Designing a minibinder against Arabidopsis glutathione peroxidase 3

The target is probable glutathione peroxidase 3, mitochondrial, from Arabidopsis thaliana.

Target sequence: TSKIKKFILFLGVAFVFYLYRYPSSPSTVEQSSTSIYNISVKDIEGKDVSLSKFTGKVLLIVNVASKCGLTHGNYKEMNILYAKYKTQGFEILAFPCNQFGSQEPGSNMEIKETVCNIFKAEFPIFDKIEVNGKNTCPLYNFLKEQKGGLFGDAIKWNFAKFLVDRQGNVVDRYAPTTSPLEIEKDIVKLLASA

Starting binder: DEYEEEIDEFFEQMVEYFMEQNPDEVEELDELYEAAVEEGEGLEEFIEKLEEVGEMFMKKFEDPEEMKLFLKFVAKQLQ

Predicted complex (target, then binder):
């Protein structure tokens, strides 16, 4: 811990110099070469699910992990949002991913048990996927193409979030440190749109 | 609130993982720091390495607001 604290301080010093030189992140170039509704994913049991099933809904799409420091807060707040807005056409699509810190190592069965029994999620949990690299699932290739981040389009950590409007357009991307409840205003705005 | 407390745990995990994946950089930075502080030599080399390592870690963030949250986390470590 002493070694990690020293290193944290080193990083803090490095960041101070860069923040004053760093411009605001520009919006990503909006390009649409296909529709999200033409993409299929696998549910947690490995069955194919077409995203056209979610046509007309506002979607929050999140790569999740069970062992991240942000796990409890994200599931708690996603549960709040889901309970509040599911009947208005809001859906949360959660995709387990083990690529960040190896924080989702379990099988789909173990993940399902944890998510259902510990985190009490009632929104859909899907098959474990990869979100970066050669084996990136088609959904995440599409999402990253539509919205990138300051340092490129790669997913940076667990609990990155994408918001999709009722027409299937990816309208925003949020960092892991943006809590689900911080997104509520954007969700309500999209739900109010026909 | 509770999410802010989880953000601190998240940053600690992120830093720890970065250090595990980059042990040579961590050790070199520490050695250059000690040389600069205790012997008064190699300050330029320390700064150059700090900038290099800082840039590597900075690429793990989505946006400047997340980086500012990291600095808040750093400030808490000084207490």
């Amino acid at each position: 811990t002493s070694k990690i604290k020293k290193f944290i301080l080193f990083l803090g010093v490095a960041f101070v110099f860069y923040l004053y030189r760093y411009p605001s992140s520009p919006s990503t170039v909006e390009q649409s070469s296909t529709s999200i509704y033409n993409i299929s994913v696998k549910d947690i049991e490995g069955k194919d699910v077409s995203l056209s099933k979610f046509t007309g809904k506002v979607l929050l799409i999140v790569n999740v992990a069970s062992k991240c420091g942000l796990t409890h807060g994200n599931y708690k707040e996603m549960n709040i949002l889901y309970a509040k807005y599911k009947t208005q056409g809001f859906e949360i699509l959660a995709f387990p991913c083990n690529q960040f810190g190896s924080q989702e190592p379990g099988s789909n069965m173990e993940i399902k048990e944890t998510v259902c029994n510990i985190f009490k999620a009632e929104f859909p949990i899907f098959d474990k996927i990869e979100v970066n690299g050669k084996n990136t699932c088609p959904l995440y290739n599409f999402l990253k193409e539509q919205k990138g981040g300051l340092f490129g389009d790669a997913i940076k950590w667990n609990f990155a979030k994408f918001l999709v409007d009722r027409q299937g357009n990816v309208v925003d991307r949020y960092a892991p440190t943006t809590s689900p409840l911080e997104i509520e205003k954007d969700i309500v705005k999209l739900l109010a749109s026909a | 609130d509770e999410y802010e407390e989880e953000i601190d745990e998240f940053f600690e995990q992120m830093v720890e993982y970065f250090m595990e994946q980059n042990p040579d950089e961590v050790e070199e930075l520490d050695e250059l720091y000690e040389a600069a502080v205790e012997e008064g030599e190699g300050l330029e080399e320390f700064i150059e390495k700090l900038e290099e390592v800082g840039e590597m870690f900075m690429k793990k963030f989505e946006d400047p607001e997340e980086m500012k949250l990291f600095l808040k986390f750093v400030a808490k470590q000084l207490q």

Every structure and every verdict on binding here comes from computation, not from measurement.

Trial 1 makes M14L, M19L and V53E. Binder Met14 grazes target Trp157, Met19 rests on target Ile4 and Phe7, and Val53 meets that same Phe7. The calculation strongly disfavors the set and gives no reliable pose. Placing a charged glutamate against a hydrophobic ring is one plausible cause.

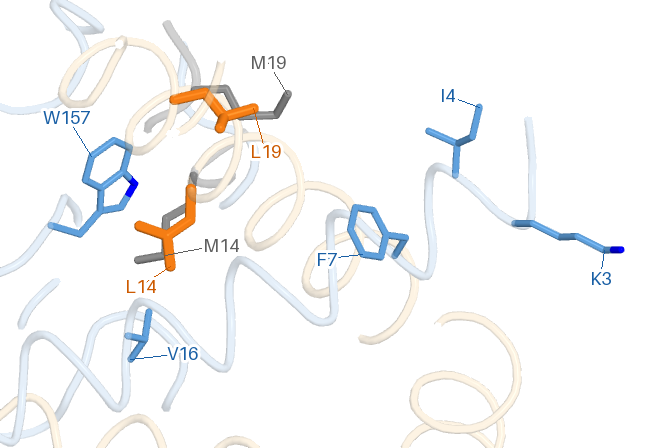
M19L and M14L, with old side chains gray, new ones orange, and target residues, including Ile4, Phe7 and Trp157, blue. In every panel, a dashed line is a polar contact in that particular model; only those that persist from model to model count as bonds in the text.

Trial 2 tries E6Q, F10M and D30F. Binder Glu6 hydrogen-bonds to target His72 and Gly73, Phe10 lies against target Leu70, Trp157, Pro176 and Thr177, and Asp30 pairs with target Lys6. The modelled interface deteriorates sharply. The binder's placement becomes too uncertain for contacts to explain why.

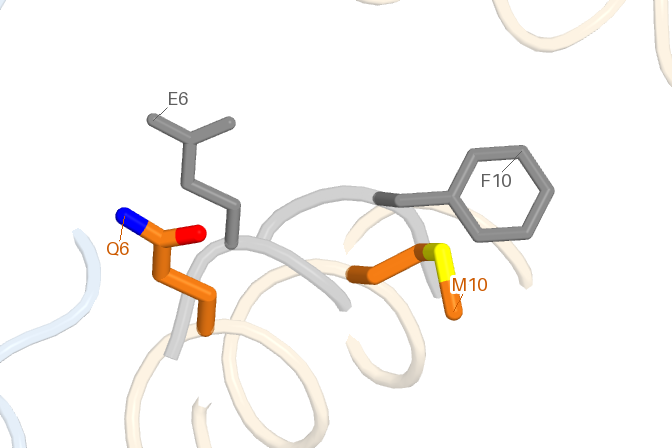
F10M and E6Q, with the old binder overlaid on the new pose.

Trial 3 combines I7R, D30F and V74A. Binder Ile7 touches target Thr177, Asp30 pairs with target Lys6, and Val74 meets target Ile8, Leu9 and Gly12. The set is predicted to be harmless but no better, and is dropped. Arg7 forms a salt bridge with target Glu182, and Phe30 reaches target Phe7 and Phe10. Lost salt bridges to target Lys6 and a looser fit at Ala74 may cancel those gains.

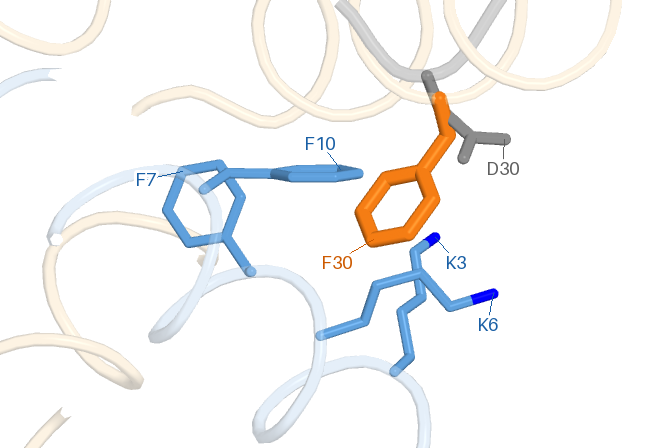
D30F beside target Lys3, Lys6, Phe7 and Phe10.

Trial 4 makes D30W, Y33W and P64M. Binder Asp30 and Tyr33 share target Lys6, Tyr33 also meets target Phe10, and Pro64 touches target Leu150. The variant badly underperforms in silico, with no dependable pose. Two tryptophans a helical turn apart may crowd each other.

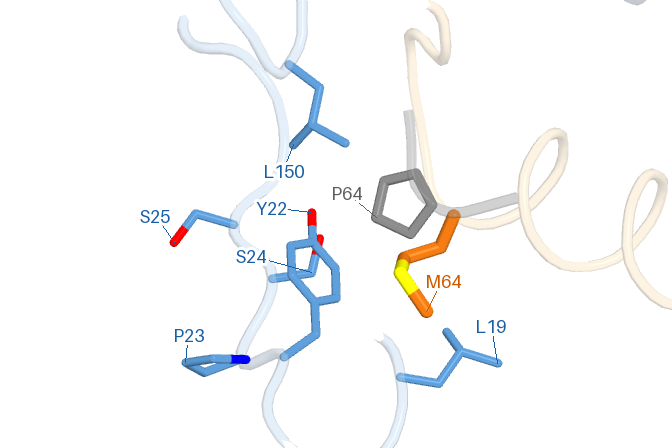
P64M near target Leu19, Tyr22, Ser24 and Leu150.

Trial 5 pairs E6T with F70W. Binder Glu6 hydrogen-bonds to target His72 and Gly73, while Phe70 sits on target Leu11 and Phe15. The pair is predicted to diminish binding. Trp70 keeps the same partners, but Thr6 only touches target Leu70, and binder Tyr3 loses its hydrogen bond to target Asn74. Threonine may be too short to secure this polar patch.

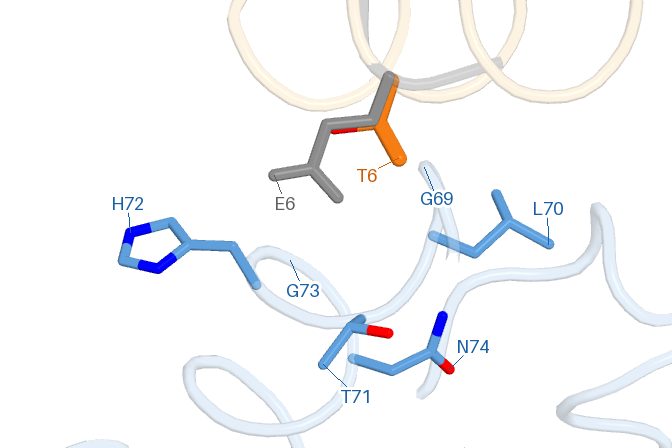
E6T near target Leu70, His72, Gly73 and Asn74.

Trial 6 tries E9V, E62D and P64R. Binder Glu9 touches target Gly69, Glu62 pairs with target Arg173, and Pro64 rests on target Leu150. The modelled interface improves, making this the best design so far. Val9 keeps its predecessor's contact, Asp62 adds a salt bridge to target Lys156, and Arg64 hydrogen-bonds to the backbone of target Leu19 and Tyr22. Arginine probably suits the exposed carbonyls where that target helix ends, though no mutation is tested alone.

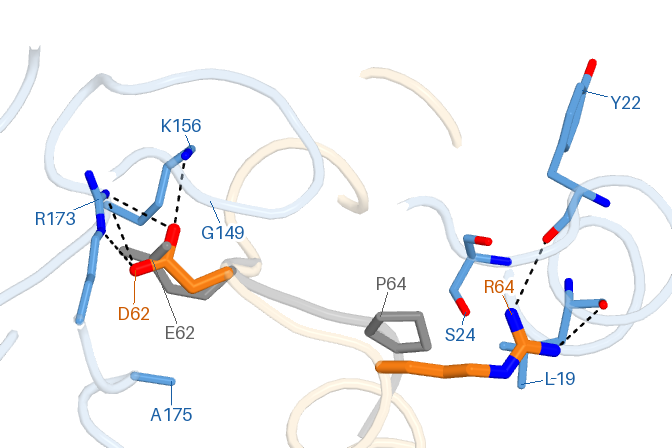
E62D and P64R with target Leu19, Tyr22, Lys156 and Arg173.

Trial 7 adds I7R, F10M and M14K. Binder Ile7 touches target Thr177, Phe10 meets target Leu70, Trp157 and Thr177, and Met14 skims that tryptophan. The combination is predicted to boost binding and is carried forward. Arg7 hydrogen-bonds to the backbone of target Thr177, Met10 reaches target Cys68, and Lys14 lies against target Trp157. Flexible side chains may fit these loops well together, since I7R and F10M brought no gain in other company.

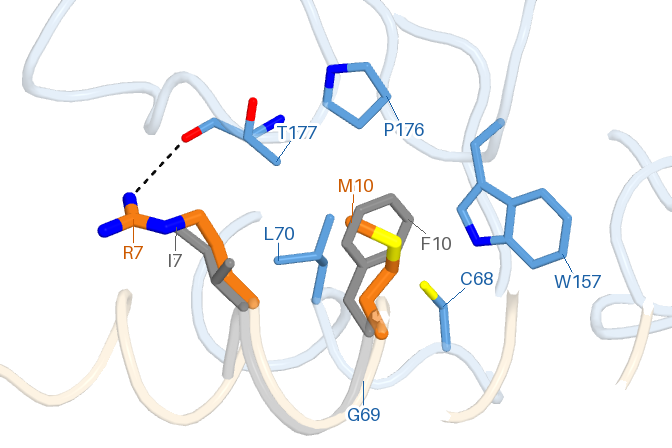
F10M and I7R among target Cys68, Leu70, Trp157 and Thr177.

Trial 8 makes Q13H and M58L. Binder Gln13 hydrogen-bonds to target Gly69 and Gln103, and Met58 contacts target Ala14, Phe15, Tyr18 and Phe151. The pair is predicted to be very harmful. His13 keeps only target Gln103, Leu58 loses target Ala14, and binder Tyr3 loosens. Histidine may lack glutamine's ability to bridge two target loops.

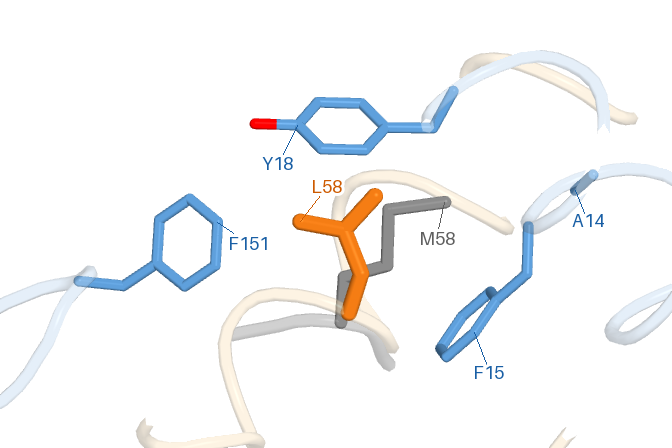
M58L beside target Ala14, Phe15, Tyr18 and Phe151.

Trial 9 combines V9H, F11H and Y33W. Binder Val9 touches target Gly69, Phe11 meets target Thr177, and Tyr33 lies on target Lys6 and Phe10. This set is heavily disfavored by the calculation. Trp33 retains both partners, but neither histidine holds a stable contact and the binder shifts. Polar rings may be poor substitutes for these hydrophobic side chains.

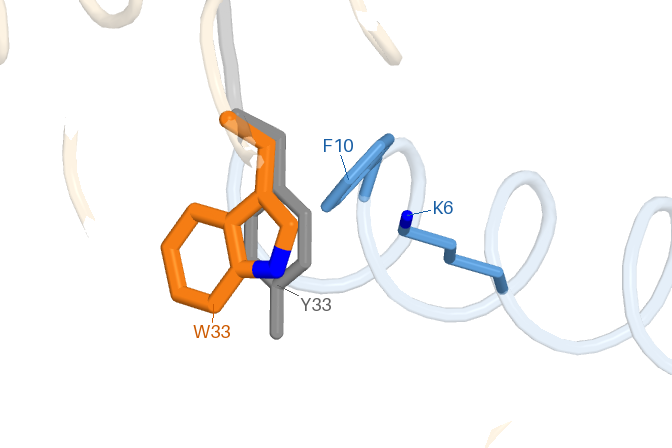
Y33W by target Lys6 and Phe10, with the old binder overlaid on the new pose.

Trial 10 tries E16Y, M19V and D63L. Binder Glu16 brushes target Ile4, Met19 contacts target Lys3, Ile4 and Phe7, and Asp63 grazes target Leu150 and Ala175. Predicted binding diminishes greatly, and no trustworthy pose emerges. Valine's shorter reach and weaker helix preference could contribute, but there are no contacts to confirm it.

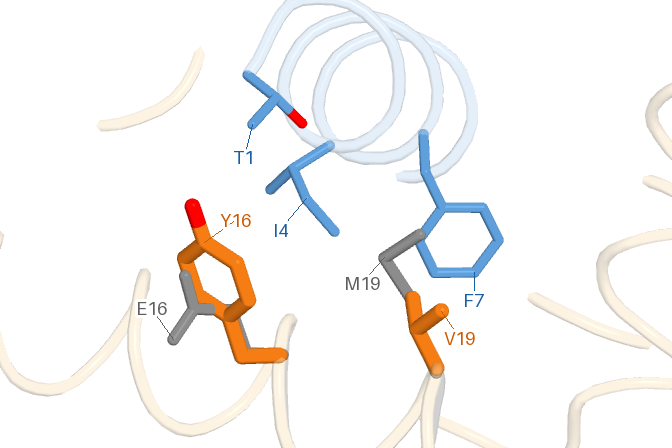
M19V and E16Y near target Thr1, Ile4 and Phe7, with the old binder overlaid on the new pose.

Trial 11 makes Y3L, E6I and G54V. Binder Tyr3 hydrogen-bonds to target Asn74 and Pro176, Glu6 bonds to target Gly73, and Gly54 lies just within reach of target Leu11, Ala14 and Phe15. The modelled interface deteriorates severely, leaving the pose unresolved. Neither Leu3 nor Ile6 can make side-chain hydrogen bonds, and valine may not fit where glycine did.

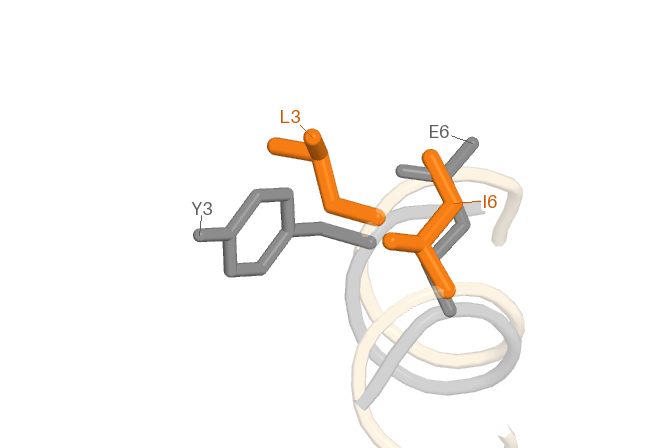
Y3L and E6I, with the old binder overlaid on the new pose.

Trial 12 pairs M58A with K60M. Binder Met58 contacts target Ala14, Phe15, Tyr18 and Phe151, while Lys60 hardly reaches target Lys156. The variant outperforms in silico and becomes the best design so far. Ala58 still touches target Phe15 and Tyr18, Met60 settles on target Trp157, and binder Glu55 gains a hydrogen bond to target Tyr22. Less bulk may let the helices settle together, while methionine replaces a possible charge repulsion with hydrophobic contact.

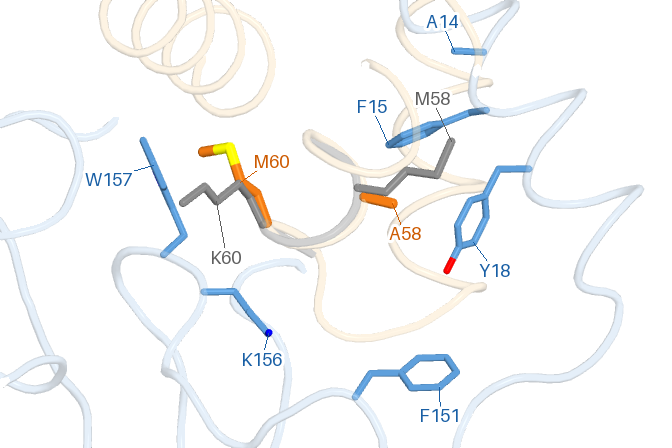
M58A and K60M with target Phe15, Tyr18, Lys156 and Trp157.

Trial 13 tries Q13N, A58V and V74Q. Binder Gln13 hydrogen-bonds to target Lys67, Gly69 and Gln103, Ala58 touches target Phe15 and Tyr18, and Val74 meets target Leu9 and Gly12. The calculation strongly disfavors the result. Val58 and Gln74 both add contacts, but Asn13 loses the hydrogen bonds, probably because it is one carbon shorter.

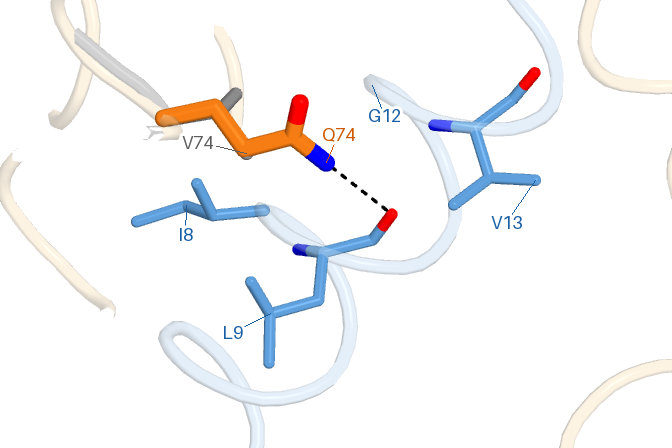
V74Q beside target Ile8, Leu9, Gly12 and Val13.

Trial 14 makes Y17S and I47W. Binder Tyr17 rests on target Gly101 and Trp157, and Ile47 on target Phe17. Predicted binding is essentially unchanged, so neither is kept. Ser17 gives up target Gly101 while Trp47 picks up target Val13, perhaps an even trade.

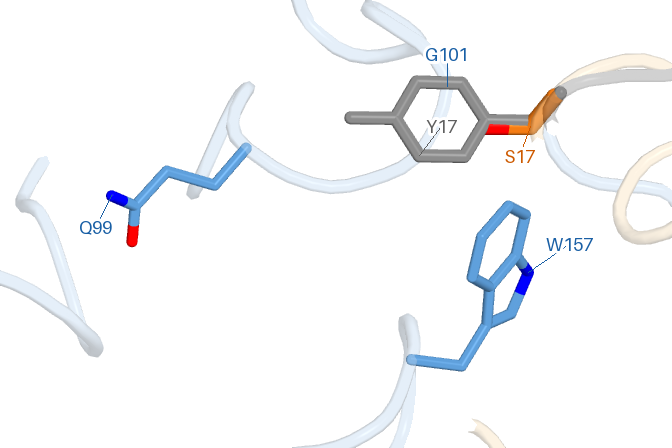
Y17S near target Gln99, Gly101 and Trp157.

Trial 15 combines L29Q, F57L and M60L. Binder Leu29 meets target Phe7 and Phe10, Phe57 meets target Leu11 and Phe15, and Met60 lies on target Trp157. The design underperforms by a wide margin in silico. Gln29 and Leu57 keep their partners, but Leu60 loses the tryptophan. That loss and a polar amide against aromatic rings may both matter.

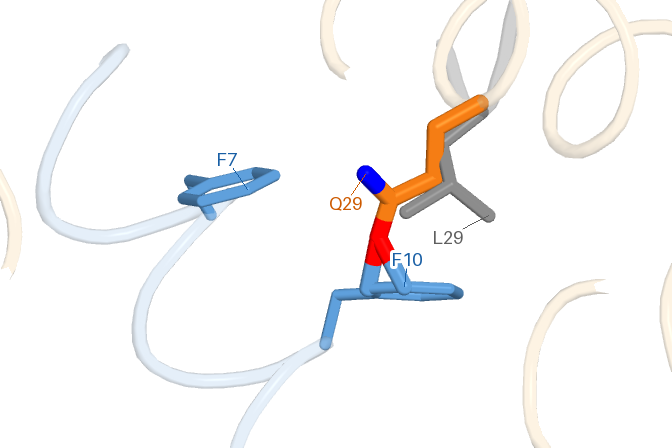
L29Q beside target Phe7 and Phe10.

Trial 16 tries F18V, E55M and F61M. Binder Phe18 touches target Phe7, Glu55 contacts target Tyr18 and Tyr22, and Phe61 meets target Phe15. These mutations are predicted to be very harmful. Val18 scarcely reaches its partner, Met55 loses the hydrogen bond to target Tyr22, and Met61 stays in contact. Reduced aromatic packing is a likely contributor.

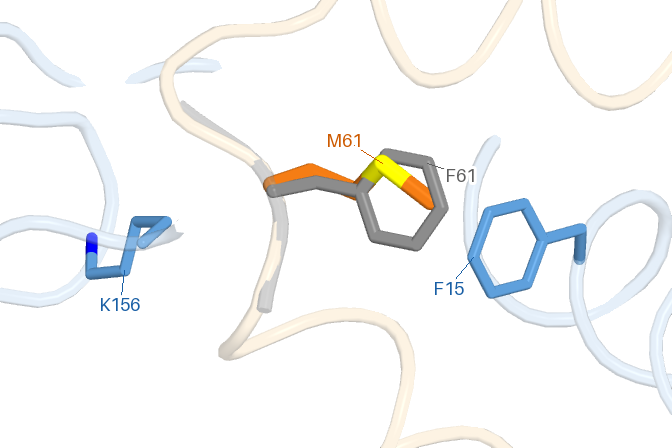
F61M near target Phe15 and Lys156.

Trial 17 makes K14V, E51M and A58Y. Binder Lys14 lies on target Trp157, Glu51 pairs with target Arg21, and Ala58 touches target Phe15 and Tyr18. The modelled interface deteriorates greatly. Tyr58 adds contacts, including a hydrogen bond to target Tyr18, but Met51 loses the salt bridge and binder Arg7 leaves target Leu70. The bulky ring may disturb the fit elsewhere.

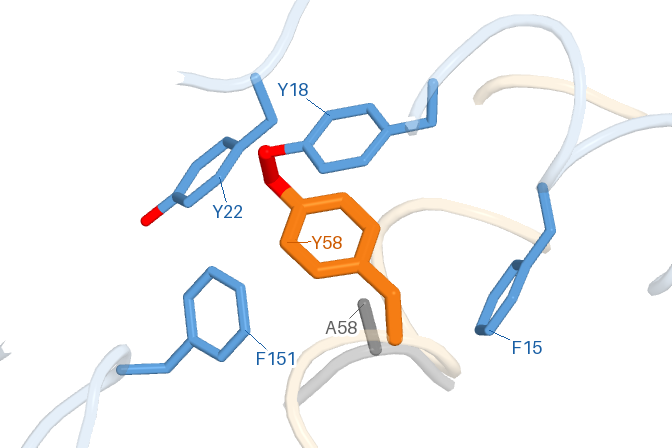
A58Y among target Phe15, Tyr18, Tyr22 and Phe151.

Trial 18 pairs Y3W with K14M. Binder Tyr3 hydrogen-bonds to target Asn74 and Pro176, and Lys14 rests on target Trp157. The pair is disfavored by the calculation. Met14 keeps its contact, but Trp3 makes neither hydrogen bond, and binder Arg7 loses its bond to target Thr177. This suggests that tyrosine's hydroxyl matters more than ring size.

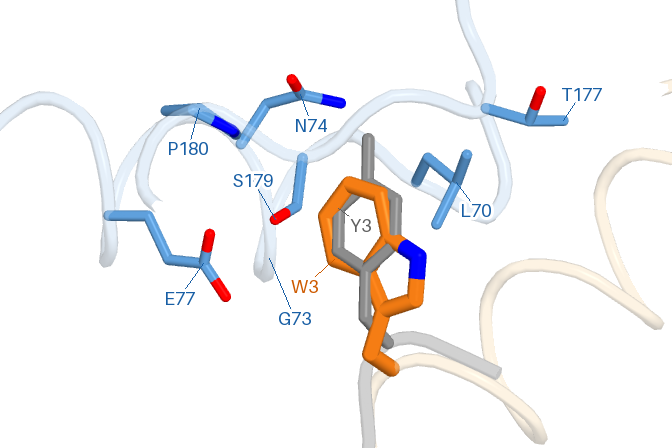
Y3W near target Leu70, Asn74, Thr177 and Pro180.

The best design overall comes from trial 12 and carries I7R, E9V, F10M, M14K, M58A, K60M, E62D and P64R. It far outperforms the start in silico, with a confidently predicted interface.

Final binder: DEYEEERDVMFEQKVEYFMEQNPDEVEELDELYEAAVEEGEGLEEFIEKLEEVGEMFAKMFDDREEMKLFLKFVAKQLQ

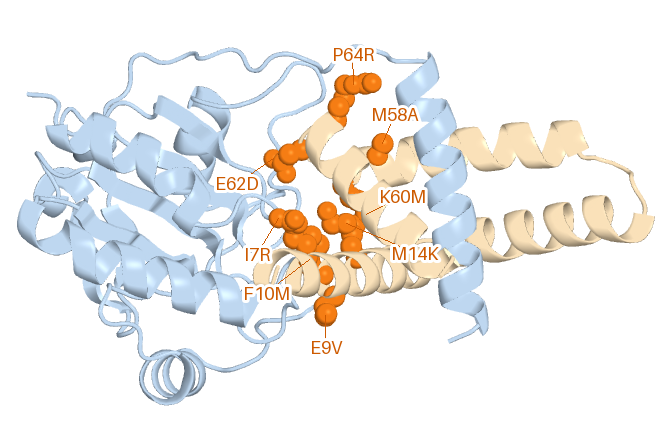
The final complex, with the target pale blue, the binder pale orange and the changed side chains as orange spheres.

The predictions favor a binder that holds both the target's first helix and its loops. Along the helix, target Phe7, Phe10, Leu11 and Phe15 suit hydrophobic partners such as binder Phe18, Met19, Leu29, Phe57, Phe61 and Phe70. Nearby, the favored binder has a small residue at 58, glutamates at 51 and 55 for target Arg21 and Tyr22, and arginine at 64 for the backbone at the helix end.

In the loops, the predictions favor hydrogen-bonding side chains of suitable reach, namely binder Tyr3, Glu6, Arg7 and Gln13, plus an acid at 62 facing target Arg173. Binder Met10, Lys14 and Met60 offer long, flexible chains to target Trp157.

Because the mutations came in groups, these preferences are inferences. The calculations argue against replacing binder Tyr3, Glu6 or Gln13, putting polar groups at binder positions 11, 29 or 53, shrinking the aromatics that face the target helix, and adding bulk at 58 merely to gain contacts.